# Residue replacements in a minibinder against a USG-1 protein homolog

The target is the USG-1 protein homolog (usg) of Azotobacter vinelandii. The site considered here is built mainly from helices and loops and mixes nonpolar with charged side chains.

Target sequence: MSPAIDIAIVGATGTVGAAIVEILEERDFPVGQLHLLASPASAGKSVSFKGRNLRVKSIEAFDFAQVRLVFFAAGQAVTRQYASQARAAGCMLVDLSGALPLQQAPRVVAEVNPQVLEKLEAPCQVTSPASQVVALALALAPLRPLVRWRHLGVTACLPVSSLGREGVAELARQTTELLNGRPPKPRFFDRQIAFNLLGRVGDSDTAGHTGLERRLVEESRQVLDAPELKISVTCLMAPVFFGDSLSLAVQASQAIDPSAVRAALERAPGLELIEPDDCPTVIGDAVGQDVAYVGRVRTGVDDACELDLWIASDNVRKGSALNAVQLAELLIKQGR

The starting design, a 97-residue minibinder, cannot be placed reliably on the target.

Starting sequence: SEDQVLELFYRAIRIWFMALLRMRRGDKEGAIKKLEEAKKIFEEIKRLNPDDPEIKELVKKIDELIEEVKRGDPNALEKVEELLTELFRIIYELEES

In silico complex, binder last:
């Protein structure tokens, strides 16, 4: 039985931060003191934990020497601003923003590459990767022994919640405007998202790739231990509130046996394989669940060396908060 | 403040989707648990807006709906889905005010 540990959650009022609090309670994580941190504007709000209401504190005044473990569940700027302080205070860090370098805070998916945690020097820094990487790694890691991969193609359909509360608010507002016969007024997005698809998430660099697309490439290579794998990524914003949907195309050097693939997926931890005549959806299957759902497993139309599949996953829970809590559980079990 | 109320609405929307998932899979007990969690959030919204008749009526609708789910009313799933549209409308009006 692990001793209780004092914890801070940065970004505690956001969707992911709130999910971390919920999951710590659900899993009976050995929480000592729990400090909920947010911006000064959010300070004073209440969050329920184990039947008590905890007050959210301003991060600006917080002394990280009070805690041993910090979850960074806010944006990258917040992690950049405060991570050095927390590390200097001796805290273990679980970052969800991706702001810390891959070498300093490796990306770990609990069911895929947990052994990476054993190699970390104290105080440990680890990153729960982008929610889309969590989902794709759960599905692809079991397949690594079956085929030699040449290329991975990813189309990631992101929900507006991936951009936080403002994205959710704008999809809701635009949907209501259109259903009431009014022209939508984009405020957070630069155009209509309701009943539309936006084929780019964030700004492109000079080569035409967004930061998120490059992040997915880099994190997928690290999590899958596949540094030479060629990966093509398109991230689009879908008019969906919650849940990642991914189309994956794996190109291998030899013909793929679909029966072996399905058998591996059925055994895979953190994953549920949907029946062959069905397709998982975020609202029907994945939201609120602790597993990613995979379906539509088939070889290419004219290419037995291609494998195509579809994933639906909860971007807030399994893709973010749950994986982060699982990483913390693994660190504590190792006596770290 | 209005930001606190909007935050609570957005948290409740996610729980409402979780309840819908459980109802569609036939997990009646899990759905009731999620609806009760959402109800606690709506009670807090009501506490922050004690004079708003629309919020009072919303909380009353949620109570009635939970009882319909408990009874196994065949129309309960559709009503849970329809209330989601009402929640988005209320959020829209709050953001515009």
């Amino acid at each position: 039985m692990s001793p209780a540990i004092d914890i801070a959650i940065v970004g505690a009022t956001g969707t992911v931060g709130a999910a971390i609090v919920e999951i710590l309670e659900e899993r009976d994580f050995p929480v000592g003191q729990l400090h909920l941190l947010a911006s000064p504007a959010s300070a004073g709000k209440s969050v329920s934990f184990k039947g008590r209401n905890l007050r959210v504190k301003s991060i600006e005044a917080f002394d990280f020497a009070q805690v041993r473990l910090v979850f960074f569940a806010a944006g990258q700027a917040v992690t950049r601003q405060y991570a050095s302080q927390a590390r200097a205070a001796g805290c273990m860090l679980v970052d969800l923003s991706g702001a810390l370098p891959l070498q300093q805070a490796p990306r770990v998916v609990a069911e895929v590459n947990p052994q990476v945690l054993e190699k970390l020097e104290a105080p440990c820094q680890v990153t729960s990767p982008a929610s889309q990487v969590v989902a794709l790694a759960l599905a692809l890691a079991p397949l690594r022994p079956l085929v030699r991969w040449r290329h991975l193609g990813v189309t990631a359909c992101l929900p507006v919640s991936s951009l936080g509360r403002e994205g959710v608010a704008e999809l809701a507002r635009q949907t209501t405007e259109l259903l009431n016969g009014r022209p939508p007024k984009p405020r957070f997005f630069d155009r209509q998202i309701a009943f539309n698809l936006l084929g780019r998430v964030g700004d492109s660099d000079t080569a035409g790739h967004t930061g998120l697309e490059r992040r997915l490439v880099e994190e997928s290579r690290q999590v899958l231990d596949a540094p030479e794998l060629k990966i093509s990524v398109t991230c689009l914003m879908a008019p969906v509130f919650f849940g990642d949907s991914l189309s994956l195309a794996v190109q291998a050097s030899q013909a793929i046996d679909p029966s072996a693939v399905r058998a591996a997926l059925e055994r895979a931890p953190g994953l549920e394989l949907i029946e062959p005549d069905d397709c998982p959806t975020v609202i029907g299957d994945a939201v609120g669940q602790d597993v990613a759902y995979v379906g539509r497993v088939r070889t290419g139309v004219d290419d037995a060396c291609e494998l195509d599949l579809w994933i639906a996953s909860d971007n807030v829970r399994k893709g973010s908060a749950l994986n982060a809590v699982q990483l913390a559980e693994l660190l504590i079990k190792q006596g770290r | 403040s209005e930001d606190q109320v909007l935050e609570l609405f957005y948290r409740a929307i996610r729980i409402w989707f979780m309840a819908l998932l459980r109802m569609r899979r036939g997990d009646k007990e899990g759905a009731i648990k999620k609806l009760e969690e959402a109800k606690k959030i709506f009670e807090e919204i009501k506490r922050l807006n004690p004079d708003d008749p629309e919020i009072k009526e919303l909380v009353k609708k949620i109570d009635e709906l939970i009882e319909e789910v408990k009874r196994g009313d065949p129309n309960a799933l559709e009503k849970v889905e329809e209330l989601l549209t009402e929640l988005f409308r209320i959020i829209y009006e709050l953001e515009e005010s």

All structures and outcomes below are computed predictions, untested by experiment. In each round a script makes replacements in the working design, the best one so far, and the variant is compared with it. Residues belong to the binder unless assigned to the target.

1. L21K/E95M ranks as poorly as the start and is not kept. It adds a positive charge to helix 1 and removes a negative one from helix 4, but with no dependable binding mode there are no contacts to interpret.

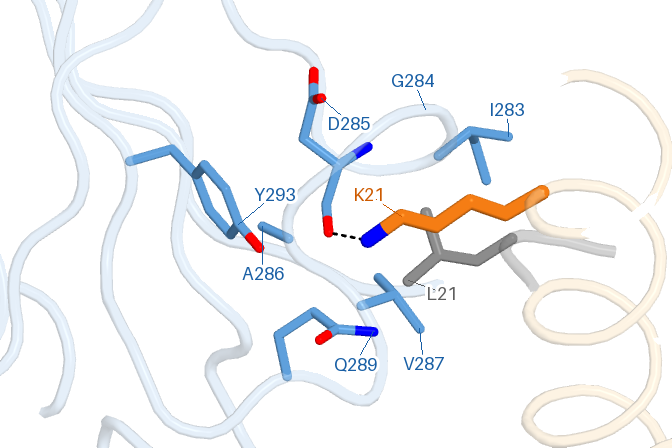
L21K near target Gly284, Asp285 and Val287, with the old side chain gray, the new one orange and target residues blue. In every panel, a dashed line is a polar contact in that particular model; the description keeps to bonds found in a majority of the models.

2. R11Y/E95M leaves the ranking equally poor. An aromatic ring in place of arginine on helix 1, paired with the same methionine, does not settle the binder on the target. The start remains the working design.

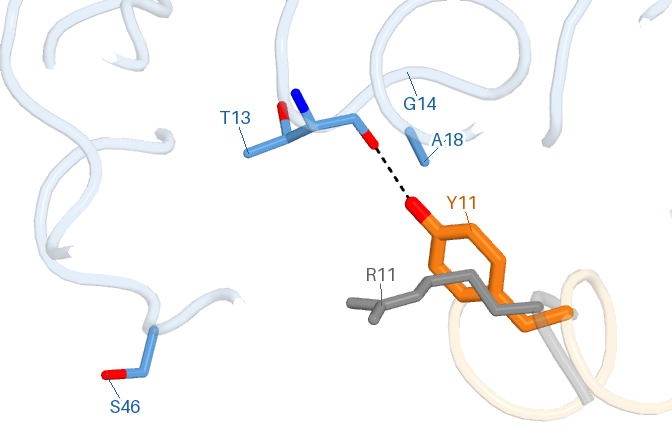
R11Y with target Thr13, Gly14, Ala18 and Ser46.

3. E95Q ranks no better than the start. Glutamine removes the charge while keeping roughly the shape of glutamate, yet the binder's placement stays uncertain, and the replacement is dropped.

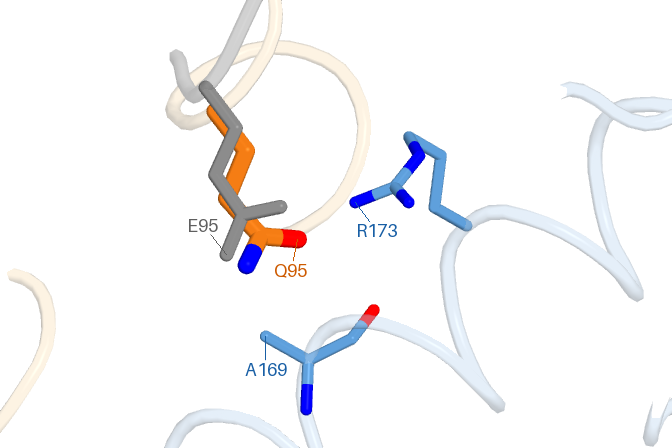
E95Q with target Ala169 and Arg173.

4. With I15Y/E95M, predicted affinity increases greatly, and the variant becomes the working design. The binder now has a defined position: Tyr15 on helix 1 hydrogen-bonds to target Glu22, which an isoleucine side chain cannot do, and Met95 rests against target Ala169. Since E95M did not help in rounds 1 and 2, the tyrosine is probably important, but it is not tested alone and both may be needed.

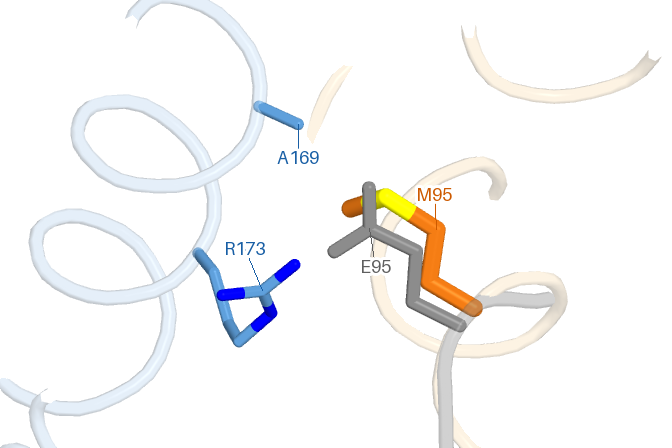
E95M with target Ala169 and Arg173.

5. L21R is predicted to diminish binding and is not kept. Leu21 on helix 1 lies against a target loop at Gly284, Asp285 and Val287. Arginine instead contacts target Gly284 and Gln289 and hydrogen-bonds to the target's Asp285 backbone and Tyr293, while Phe9 loses target Ala169. In this design, the new polar bonds apparently do not repay the lost nonpolar packing.

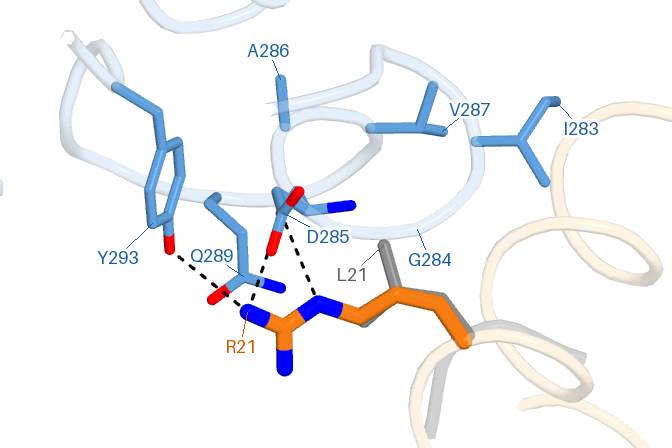
L21R with target Gly284, Asp285, Val287, Gln289 and Tyr293.

6. R25H/E96Q ranks about the same, so the working design stands. Arg25 on helix 1 forms a salt bridge with target Asp285, whereas histidine hydrogen-bonds to the backbone of target Gly284. On helix 4, the salt bridge from Glu96 to target Arg187 becomes a hydrogen bond. These substitute bonds, with a new salt bridge from Glu7 to target Lys45, may offset the losses.

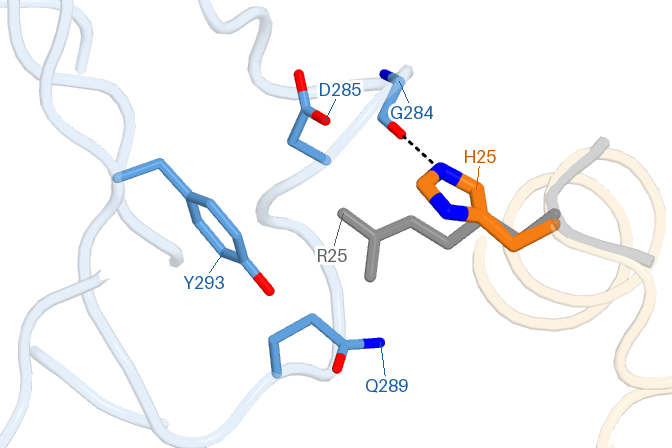
R25H with target Gly284, Asp285, Gln289 and Tyr293.

7. R11Y/M18I/E37R is predicted to boost binding, and all three are carried forward. Met18 contacts only target Gly288, while the branched isoleucine also reaches target Val287. Positions 11 and 37 previously had no stable partners. Now Tyr11 grazes target Gly14, Thr15 and Ala18, and Arg37 on helix 2 forms a salt bridge with target Glu22, as does Lys34. Added packing and complementary charge are both plausible causes, and this round cannot separate them.

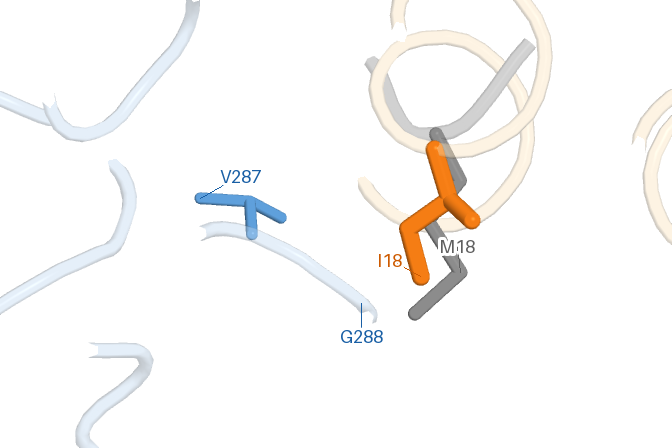
M18I with target Val287 and Gly288.

8. L21R/R25Q ranks far worse and is discarded. Arg21 trades most of leucine's packing for hydrogen bonds to the backbone of target Gly284 and Asp285. Arg25, which in the working design pairs with target Glu272 and both packs against and hydrogen-bonds to target Tyr293, gives way to a glutamine that bonds only to target Gln289. The binder shifts, and Phe9 leaves target Val168, Ala169 and Ala172, suggesting that this end of helix 1 helps position the rest.

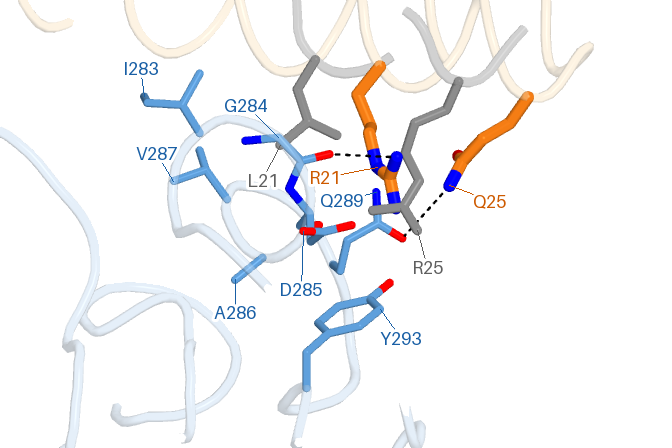
L21R/R25Q with target Gly284, Asp285, Gln289 and Tyr293.

9. With R25L, predicted affinity decreases, and Arg25 stays. Leucine can form neither the salt bridge nor the hydrogen bond and only brushes target Gln289. The binder again shifts and Phe9 loses the same packing, which supports an anchoring role for a long polar side chain at position 25.

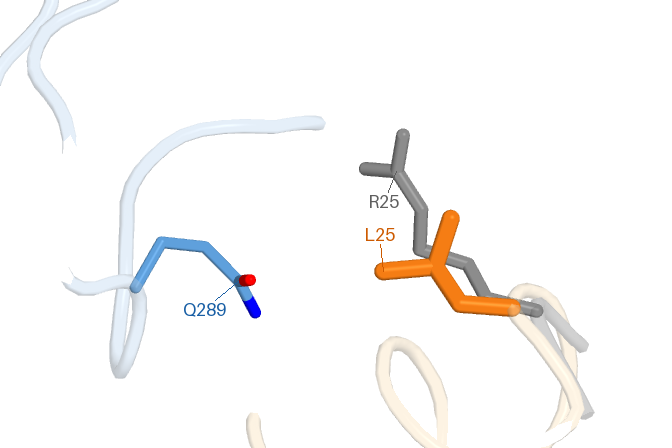
R25L near target Gln289, with the old binder superimposed on the new pose.

10. R22L leaves predicted affinity essentially unchanged and is not adopted. The hydrogen bond from Arg22 on helix 1 to the backbone of target Gly288 is replaced by a glancing contact with target Gln289. That bond appears dispensable, or is balanced by new polar contacts from Arg25 and Arg37.

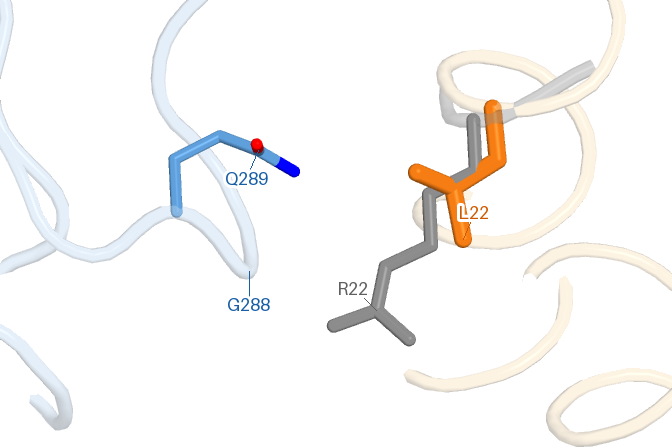
R22L with target Gly288 and Gln289.

11. L21R/I91F ranks slightly better and becomes the working design. Arg21 hydrogen-bonds to the target's Asp285 backbone and Tyr293 and, unlike in rounds 5 and 8, keeps leucine's contact with target Val287. Arg25 meanwhile loses target Tyr293. Position 91 on helix 4 has no stable target contact before or after. The small gain could reflect the retained packing, an indirect effect of Phe91, or both.

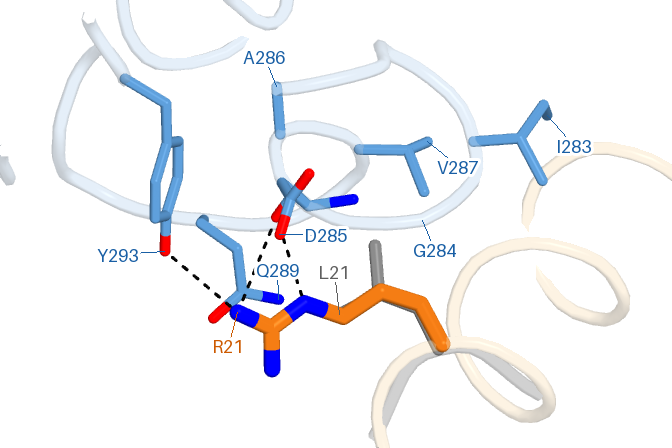
L21R with target Asp285, Val287, Gln289 and Tyr293.

12. Y11R/I13L is predicted to diminish binding sharply and is rejected. Arg11 loses the tyrosine's light contacts, and Leu13 keeps target Phe241 and Phe242 but gives up target Val168. Elsewhere, Tyr15 loses its bond to target Glu22, and Arg21 no longer packs against target Asp285 and Val287. The local changes look small for such a drop, so a wider disturbance of helix 1 may be responsible.

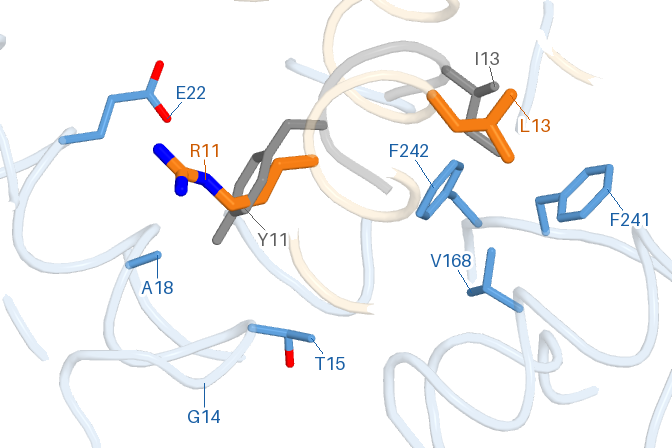
Y11R/I13L with target Thr15, Ala18, Val168, Phe241 and Phe242.

13. Predicted affinity increases slightly with L6M, which is kept. Leu6 on helix 1 contacts target Ala169, and methionine adds target Glu166. Its longer, flexible chain probably covers more of this target helix, although Arg25 loses its salt bridge with target Glu272.

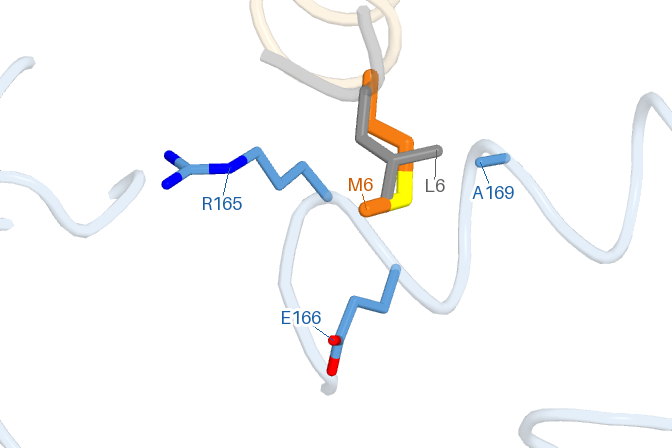
L6M with target Arg165, Glu166 and Ala169.

14. I13L alone ranks about the same and is not kept. Leucine again loses target Val168 while holding target Phe241 and Phe242, so this aromatic patch seems to accept either isomer. That points to Y11R, alone or in combination, as the likelier cause of the drop in round 12, although the sparse contacts of Tyr11 do not explain why.

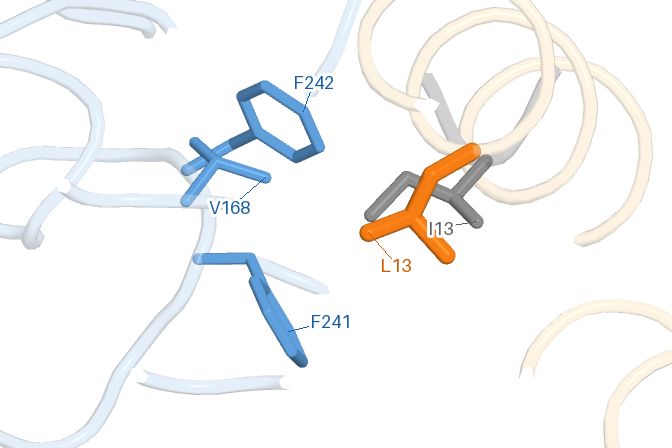
I13L with target Val168, Phe241 and Phe242.

15. D3Q/F17I ranks far worse and is discarded, as the binder can no longer be placed reliably. In the working design, Asp3 sits near the like-charged target Glu166, and Phe17 packs against target Phe241, Phe242 and Ile283. Removing a repulsion should do little harm, so losing the large ring from this nonpolar cluster is the more plausible cause, but neither replacement is tested alone.

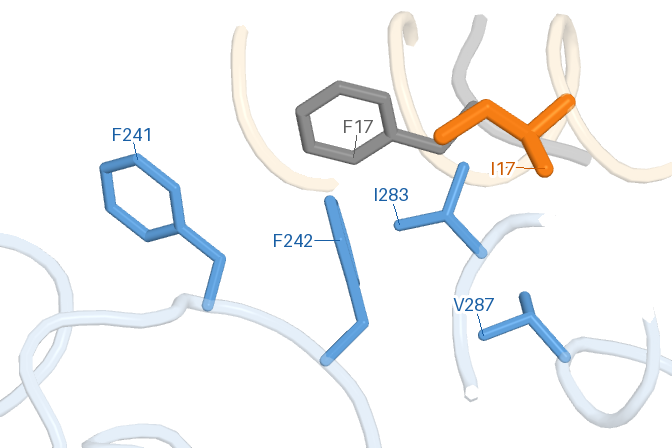
F17I with target Phe241, Phe242, Ile283 and Val287.

16. I13L/R37E ranks slightly better and is adopted. Leu13 packs as in round 14, and the restored Glu37 has no stable target contact, giving up the salt bridge with target Glu22. Because I13L alone was neutral, the gain seems to come from R37E or the pairing. The contacts do not account for it.

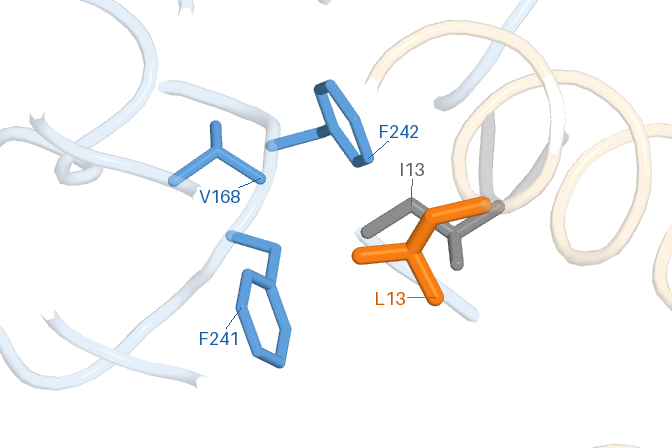
I13L with target Val168, Phe241 and Phe242.

The best design overall is that of round 16, carrying L6M/R11Y/I13L/I15Y/M18I/L21R/I91F/E95M. It ranks far better than the start, and its interface is predicted with confidence.

Final sequence: SEDQVMELFYYALRYWFIALRRMRRGDKEGAIKKLEEAKKIFEEIKRLNPDDPEIKELVKKIDELIEEVKRGDPNALEKVEELLTELFRIFYELMES

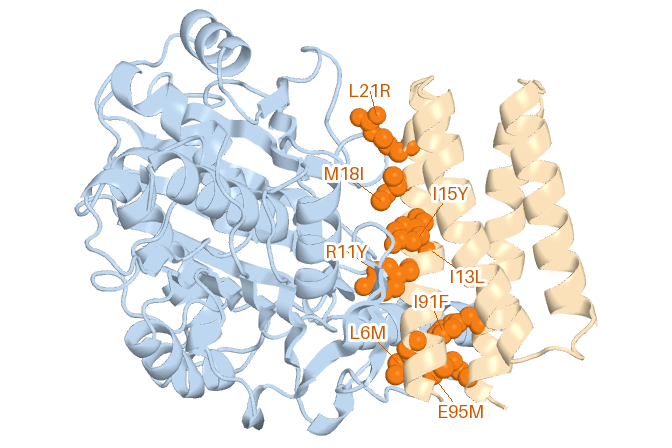
The final complex, with the target pale blue, the binder pale orange and side chains that differ from the start as orange spheres.

For this target, the predictions favor a largely nonpolar face along helix 1. Phe17 and either leucine or isoleucine at position 13 meet target Phe241 and Phe242. Met6, Phe9 and Tyr10 cover the target helix from Arg165 to Ala172, and Ile18 lies against target Val287 and Gly288. Helix 4 extends this face with the aromatic Phe88, Tyr92 and Phe91, the last of which reaches target Ala169 and Ala172 in the final model.

Around this core, they favor long polar side chains: Arg14 for target Asp314, Tyr15 for target Glu22, and Arg25 for target Gly284 and Asp285. Glutamates at positions 2, 7 and 96 pair with the target's Lys45 or Arg187. Several of these roles rest on the modelled structure alone. Arginine at position 21 is favored only conditionally, in designs that also carry Phe91, while the arginines at positions 22 and 37 appear dispensable.

The predictions argue against leucine at position 25 and against L21R combined with R25Q. On the less direct evidence of paired replacements, they also disfavor giving up the aromatic rings at positions 11 and 17.